# Minibinder variants against bacterial glucose 1-dehydrogenase (NAD(P)(+))

Target sequence: MKLKDKVAIVTGASKGIGKSIAIRYAEEGATVVLASRSEDLLASIASRIQDSGGRALALTVDVRRPESLEAVVRKTASEFGRLDIMINNAGISMVHPSEDLKPEDWQRALETDLFGVFYGCQSAARQMLSQASGGCIINISSMYGIIAAPMRAAYCASKAGANMLTKLLACEWAAKNIRVNAIAPGYIRTELVQGIIDKGMLPVGAIQKRTPQGRIGEVDDLLGIAVLLASDESSFMTGAVIPVDGGWSAYGYL

Starting binder: SYEEDSLERFRQLQAEMRKYGYEVDGEQILIDLFDSESGIMFHYVGDALYYLNQKLQELKEAAAQ

Computed backbone of the complex, before any changes:
């Protein structure tokens, strides 16, 4: 168990990547606080973790509101005495021609994907600074914070900003025993993505052809690095932005 | 909202593709993708709508020949 006695918060934990990270952290011995806007789905996941002998708590959060994130961190510290790991995973996006993107959609994406990441970092760090052991923060970014794609203006800008926040906060908090890193996933096959593939709604072949490793990623491709970055085995890693994209963002040739 | 506009676009594509004998049943999975609170999952909705639009144009071209 690589995360024994650690206390983790995972935002966006009701489905997909965040859910899978939360379950894997519990399997590694962490106490996991699952946070999202959808409390009912979180309670089901928390029950699954508890039925398997793990420890979990479900809390409602709106990452666009700093006071909501502060409340989750406070409740975590009250219930479990500490916060060791903060996973900023909640996000949204819009795929739309940039010249026609509505200002309110632009603003909403930035509020969730950029401002929300900063608020999550800030709230977690305030608790971690009061702890001799410090902590670690992991931002779920995207390969589209490293390399561009059309019609994703707010997402690309937000994820590039989250990558720079990762670097600067890592430097600023290094002397205070807080590490800050980012995982930048590519296209990942969650159960939901398999659903759209099964209905013939996704050109999987084009994704595979563009990816140097020749395949869409699996959720399991993300879990190892998520555990490593949260564990003591990565104690000299801070400020890293780590692609997990099958070589996508490294490859710019034909 | 972006989500509501996306679902309306899907329904329009679905109805038009049905005129050419192509059935696609995916509205609930798109709703579930939006409920994931993941920007990567939102991208799959956009990718799916783009792909379905390309399929519709291909169906129209085949019918015109």
């Amino acid at each position: 168990m690589k995360l024994k006695d650690k206390v983790a918060i995972v935002t966006g934990a009701s489905k997909g990547i965040g859910k899978s990270i939360a379950i894997r952290y519990a399997e590694e011995g962490a106490t996991v606080v699952l946070a999202s806007r959808s409390e009912d789905l979180l309670a089901s996941i928390a029950s699954r973790i508890q039925d398997s002998g793990g420890r979990a708590l479900a809390l409602t959060v709106d990452v666009r509101r700093p006071e909501s994130l502060e409340a989750v961190v406070r409740k975590t510290a009250s219930e479990f005495g500490r916060l060791d790991i903060m996973i900023n995973n909640a996000g949204i996006s819009m795929v739309h021609p940039s010249e026609d993107l509505k200002p309110e959609d632009w603003q909403r994406a930035l509020e969730t994907d950029l401002f929300g990441v900063f608020y999550g970092c800030q709230s977690a760090a305030r608790q971690m600074l009061s702890q001799a052991s410090g902590g670690c923060i992991i931002n779920i970014s995207s390969m589209y914070g490293i390399i561009a794609a059309p019609m994703r203006a707010a997402y690309c800008a937000s994820k590039a900003g989250a990558n720079m926040l990762t670097k600067l906060l890592a430097c600023e908090w290094a002397a205070k025993n807080i590490r800050v890193n980012a995982i930048a996933p590519g296209y990942i096959r969650t159960e939901l993505v398999q659903g759209i593939i099964d209905k013939g709604m996704l050109p999987v072949g084009a994704i595979q052809k563009r990816t140097p490793q020749g395949r869409i990623g699996e959720v399991d491709d993300l879990l190892g690095i998520a555990v490593l970055l949260a564990s003591d085995e990565s104690s000299f890693m801070t400020g890293a932005v780590i692609p997990v994209d099958g070589g996508w963002s490294a490859y710019g040739y034909l | 909202s972006y989500e509501e506009d996306s679902l309306e676009r899907f329904r329009q594509l679905q109805a038009e593709m049905r005129k050419y004998g192509y059935e696609v049943d995916g509205e609930q999975i798109l709703i579930d993708l939006f409920d994931s609170e993941s920007g990567i999952m939102f991208h799959y909705v956009g990718d799916a709508l783009y792909y379905l639009n390309q399929k519709l144009q291909e169906l129209k071209e085949a019918a015109a020949q």

All structures and effects on binding described here came from computational predictions, not measurements.

## Design 1: G39L

G39L, when placed in the starting binder, left predicted binding about where it was. Position 39, in helix 3, kept its backbone hydrogen bond to target G91, and the leucine added packing against target G91, I92, D113 and K159. However, binder D32 lost its salt bridge to target K15, and binder S38 its backbone bond to target G91. These losses may have cancelled the gain, and the starting binder remained the working design.

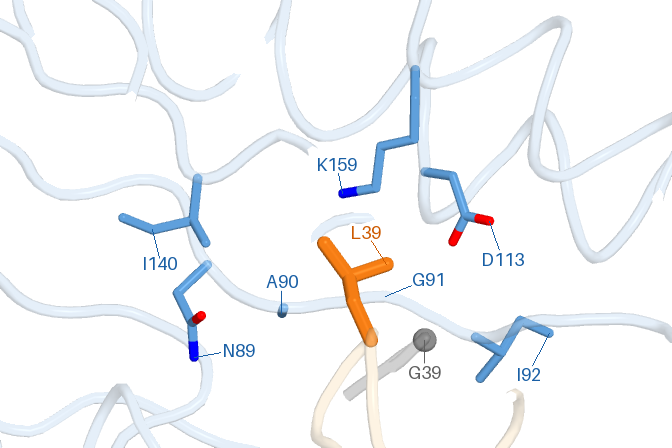
G39L near target G91, I92, D113 and K159, with the old side chain gray, the new one orange and target residues blue. Each close-up shows one of several predicted models, with close polar atoms joined by dashes; some don't hold up in repeat predictions, and the text doesn't count them.

## Design 2: E3Q

The E3Q variant was predicted to bind the target about equally well and was not kept. In helix 1, E3 had formed a salt bridge with target R108, whereas the neutral glutamine found no lasting partner. Either that bridge mattered little, or new contacts from binder I40 to target I17 and binder D47 to target Y187 made up for it.

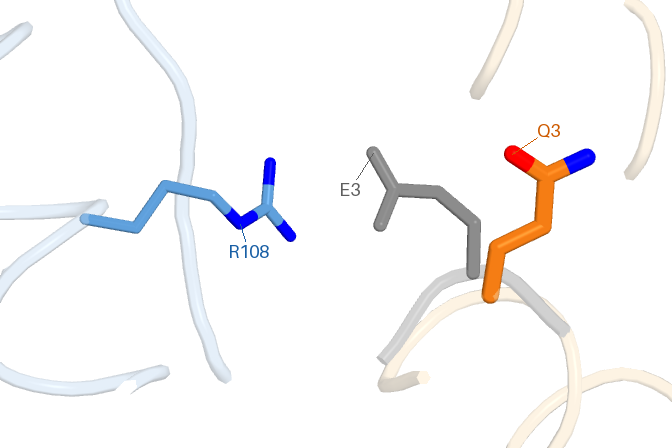
E3Q shown with target R108.

## Design 3: G39A

In the predictions, the G39A variant seemed to bind more strongly than the working design, and it was carried forward. Alanine retained the backbone bond to target G91 and settled against target G91, I92 and Y155. A methyl group probably filled space that glycine left empty, without costing the neighboring contacts that leucine had.

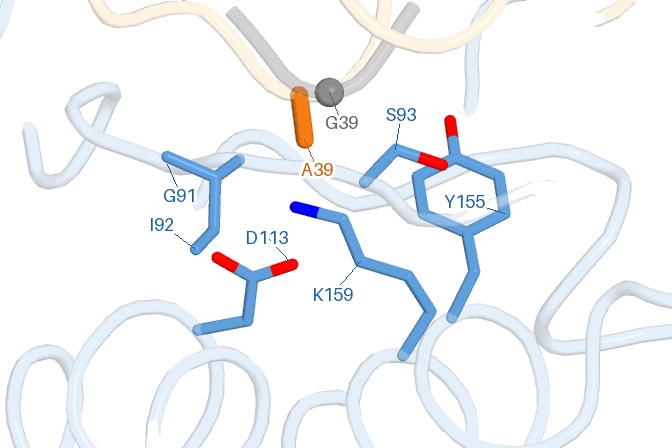
G39A among target G91, I92 and Y155.

## Design 4: L52Y

For the L52Y variant, computed affinity declined sharply, so leucine stayed. L52, in helix 3, had rested against target M201. With tyrosine, the binder could not be placed reliably on the target, leaving no new contacts to interpret. The larger, more polar ring may not have fitted where leucine met the methionine.

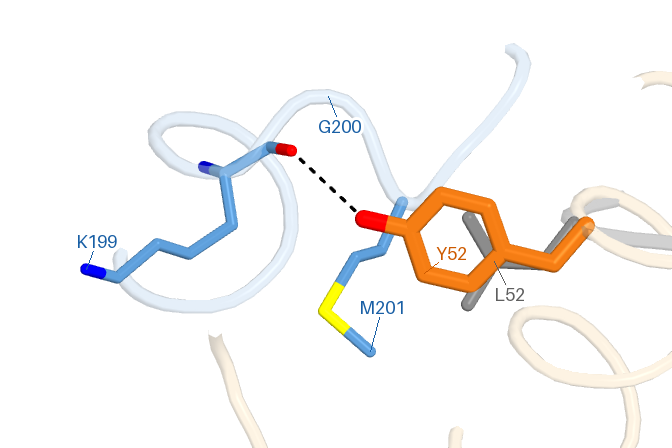
L52Y shown with target K199, G200 and M201.

## Design 5: D47E

D47E left the binder holding the target more tightly, as modelled, and joined the working design. Both acids formed a salt bridge from helix 3 to target R152, but glutamate also packed against target Y187 and hydrogen-bonded to it. Its extra methylene plausibly gave it the reach to lie along the ring.

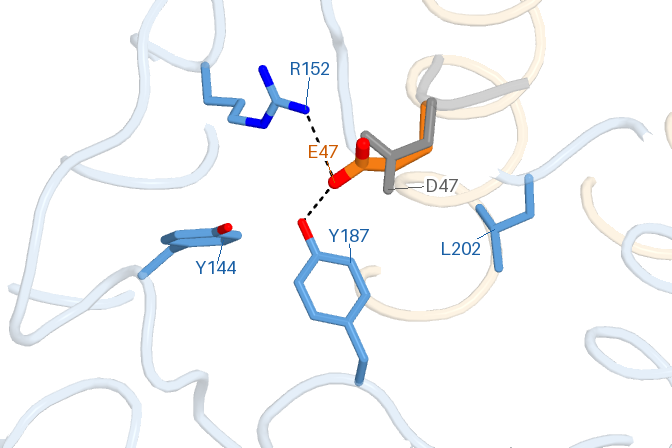
D47E beside target R152 and Y187.

## Design 6: S38H

The takeaway for S38H was that predicted binding deteriorated greatly, and the change was dropped. In the loop before helix 3, histidine kept serine's backbone bond to target G91 and added a hydrogen bond to target N89. But binder D32 lost its bridge to target K15, and binder E37 its bond to the backbone of target R37. The bulkier ring may have pushed the loop out of position.

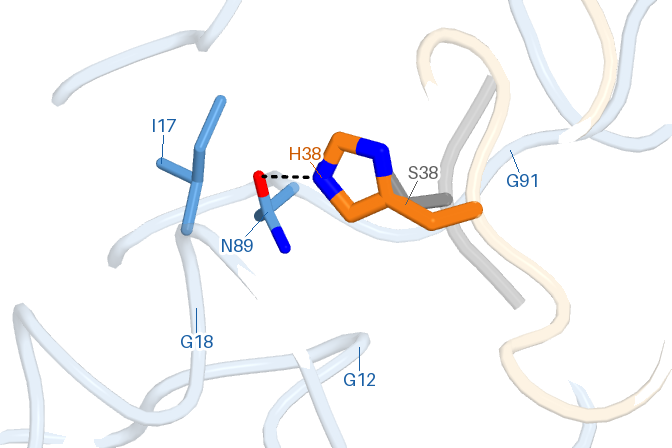
Binder S38H near target N89 and G91.

## Design 7: A39G

Putting A39G into the working design shifted predicted binding unfavorably, so alanine was retained. The backbone bond to target G91 survived, but the packing against target G91, I92 and Y155 disappeared. This reversal of design 3 supported the idea that the methyl group itself was useful.

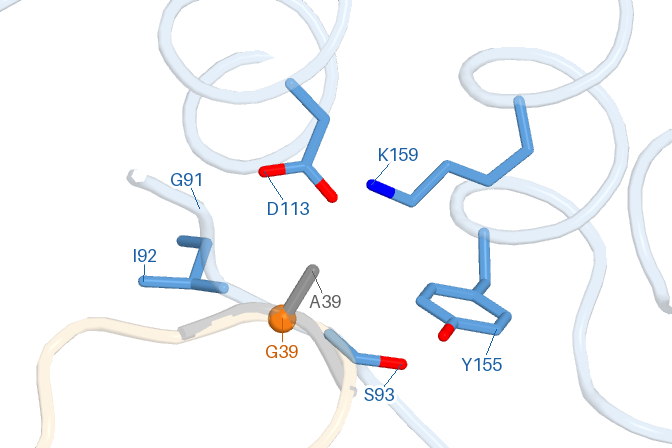
A39G with target G91, I92 and Y155.

## Design 8: D25I

The D25I variant was expected to bind the target worse and was set aside. From the loop after helix 1, D25 had held target K199 through a salt bridge and a backbone hydrogen bond. Isoleucine only grazed target K199 and M201, and binder F10 and L30 both came away from M201. The aspartate probably anchored the loop and helped position that nonpolar cluster.

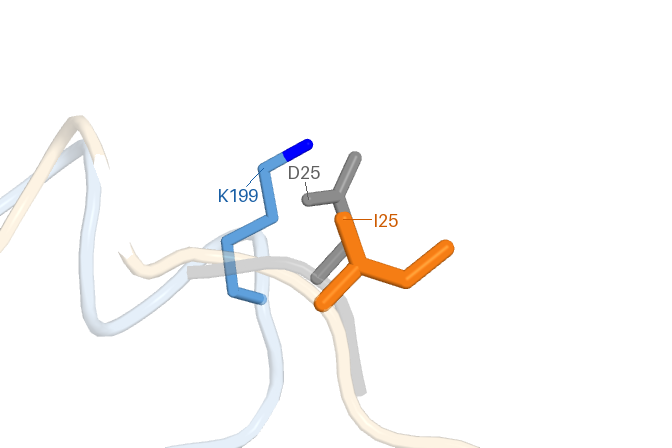
D25I next to target K199.

## Design 9: I40L

The I40L variant appeared, by prediction, to bind about as strongly as the working design, which kept isoleucine. Either isomer, in helix 3, lay against target I17 and P185, suggesting that this nonpolar patch tolerated both shapes. Binder I29 lost contact with target K199 at no evident cost.

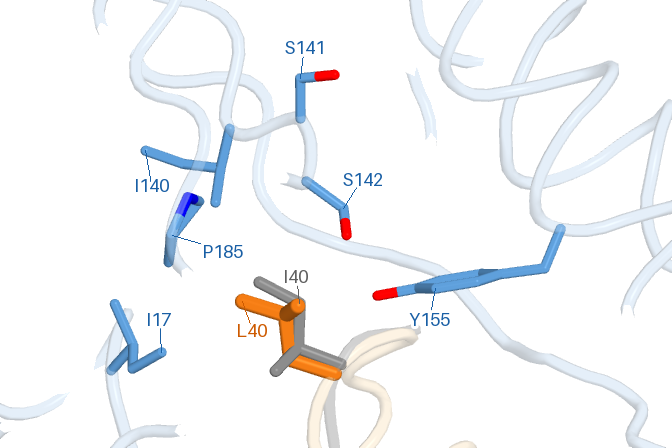
I40L near target I17 and P185.

## Design 10: E37R

Modelled affinity declined for the E37R variant, and it was not adopted. In the binder's loop, glutamate had packed against target S36 and R37 and hydrogen-bonded to the backbone of target R37 and S38. Arginine still touched target R37 and kept the backbone bond to target G91, but lost the other hydrogen bonds. It also brought positive charge close to target R37 and R108, which likely repelled it.

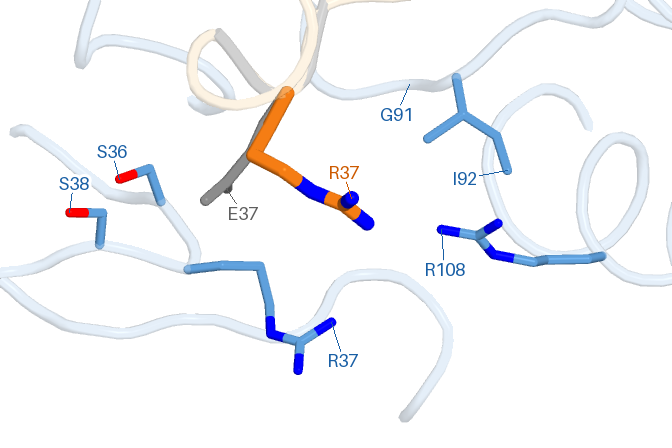
Binder E37R among target S36, R37, S38 and R108.

## Design 11: S36W

S36W was predicted to leave the binder attached less tightly, so serine stayed. At the end of helix 2, serine had only brushed target G12, S14, K15 and L192. Tryptophan lay against target R37, R64 and I92 and made a backbone bond to target G91. Binder D32 and L33 gained packing too, but D32 lost its bridge to target K15. Making room for the ring may have cost more than the new contacts returned.

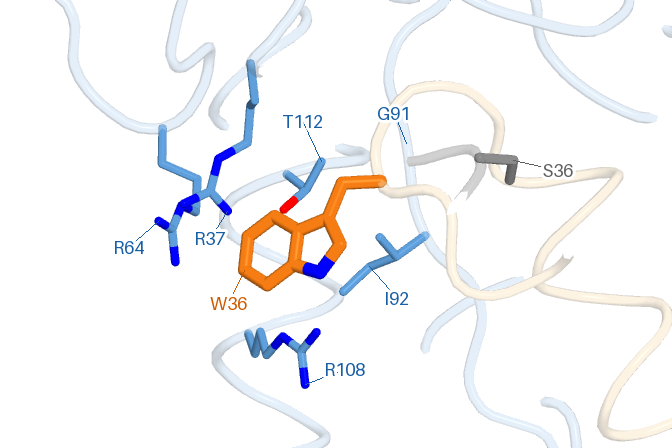
Binder S36W near target R37, R64 and I92, with the old binder laid onto the new pose.

## Design 12: F42Q

For F42Q, the upshot was improved predicted binding, and the change was kept. Glutamine preserved phenylalanine's packing from helix 3 against target I92 and S93 and added a hydrogen bond to the S93 backbone. The amide probably suited this target loop because it could satisfy a polar backbone group, which a phenyl ring could not.

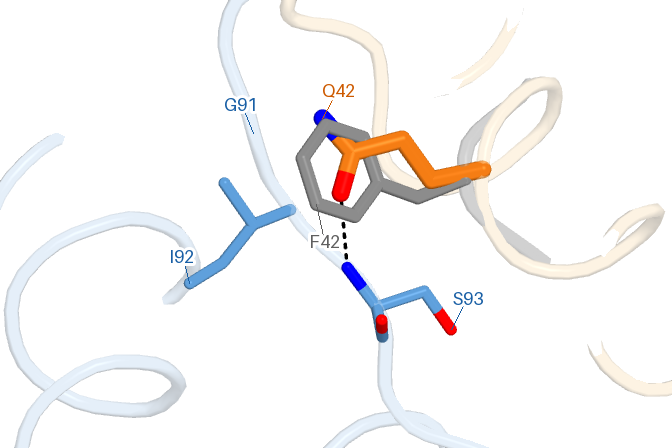
F42Q alongside target G91, I92 and S93.

## Design 13: H43T

H43T, when introduced into the working design, left computed binding essentially unchanged and was not carried forward. In helix 3, histidine had leaned on target R152 and Y155, while the smaller threonine reached only Y155. The contact with R152 therefore seemed dispensable at this position.

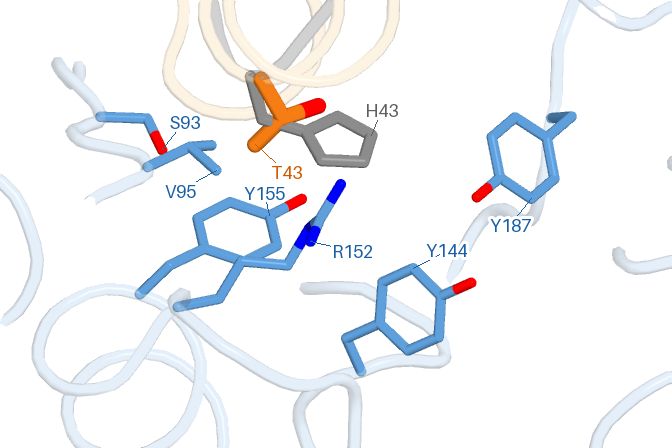
H43T with target R152 and Y155.

## Design 14: E47K

The E47K variant bound about equally well in the predictions, and glutamate remained. Lysine replaced the salt bridge to target R152 with a like-charge pairing, yet kept the hydrogen bond and packing with target Y187. It also reached target L202 and P203, and binder H43 gained contact with Y187. Taken with design 5, this suggested that length and packing could count for as much as charge here.

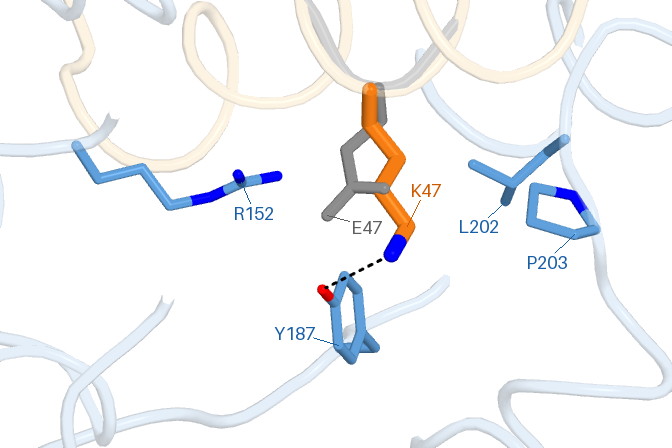
E47K among target R152, Y187, L202 and P203.

## Design 15: Y50L

As modelled, the Y50L variant seemed to bind more strongly than the working design, and it took that design's place. In helix 3, tyrosine had packed only against target M151, whereas leucine met both M151 and target V95. The compact, branched side chain probably fitted these two nonpolar residues better than a long ring with a polar tip.

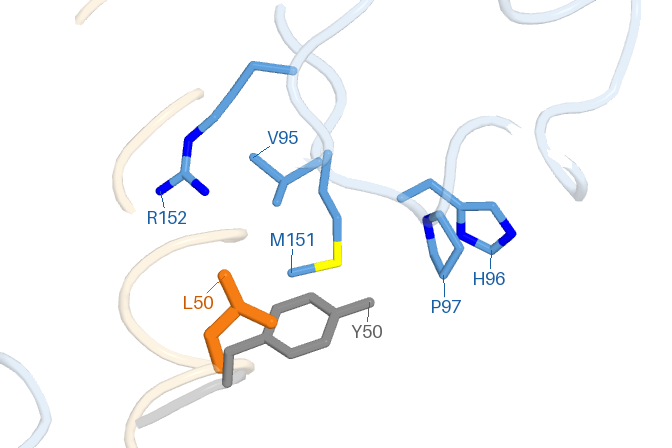
Y50L near target V95 and M151.

## Design 16: G26V

For the G26V variant, predicted affinity fell, and glycine was retained. This loop residue had made only slight contact with target M201. Valine packed against target K199 and M201, and binder Y2 and D32 gained contacts with target V95 and L192, respectively. However, binder D25 lost both its links to target K199, and binder L30 left target M201. As in design 8, disturbing this anchor probably explained the decline.

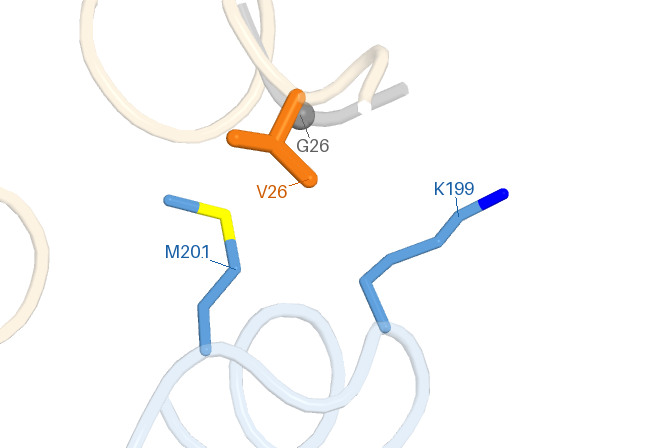
G26V beside target K199 and M201.

## The overall best design

Design 15, carrying G39A+F42Q+D47E+Y50L, ranked highest. It was predicted to bind far better than the starting binder, and its interface was modelled with confidence.

Final binder: SYEEDSLERFRQLQAEMRKYGYEVDGEQILIDLFDSESAIMQHYVGEALLYLNQKLQELKEAAAQ

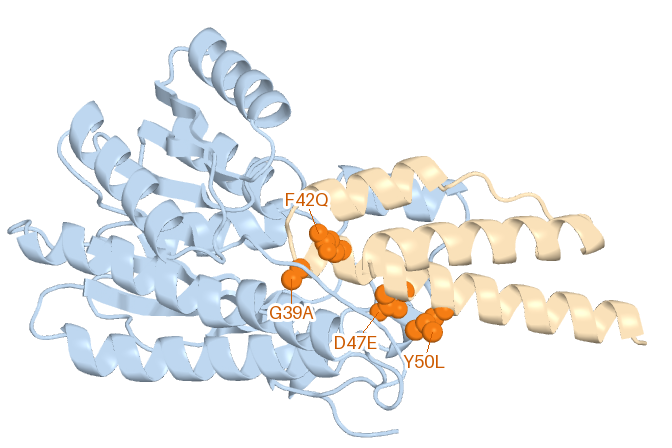
The whole final complex, with the target pale blue, the binder pale orange and the side chains of G39A+F42Q+D47E+Y50L as orange spheres.

## What this target wanted from a binder

Helix 3 and the loop before it carried much of the modelled interface, with binder positions 37 to 39 bonded through their backbones to target G91. The predictions favored glutamate at 37, a small serine at 38, and alanine over either glycine or leucine at 39. Further along, they favored a hydrogen-bonding amide at 42, a side chain at 47 long enough to pack against target Y187, and leucine over tyrosine at 50 and 52. Binder M41, Y44 and Y51 also packed against the target but were never varied, while positions 3, 40 and 43 tolerated the changes tried.

A second anchor paired binder D25 with target K199, beside a nonpolar cluster around target M201. The predictions favored keeping aspartate at 25 and glycine at 26, and avoiding positive charge at 37 and bulky rings at 36, 38 and 52. Added contacts did not improve predicted binding when they came at the expense of the salt bridges to target K15 or K199.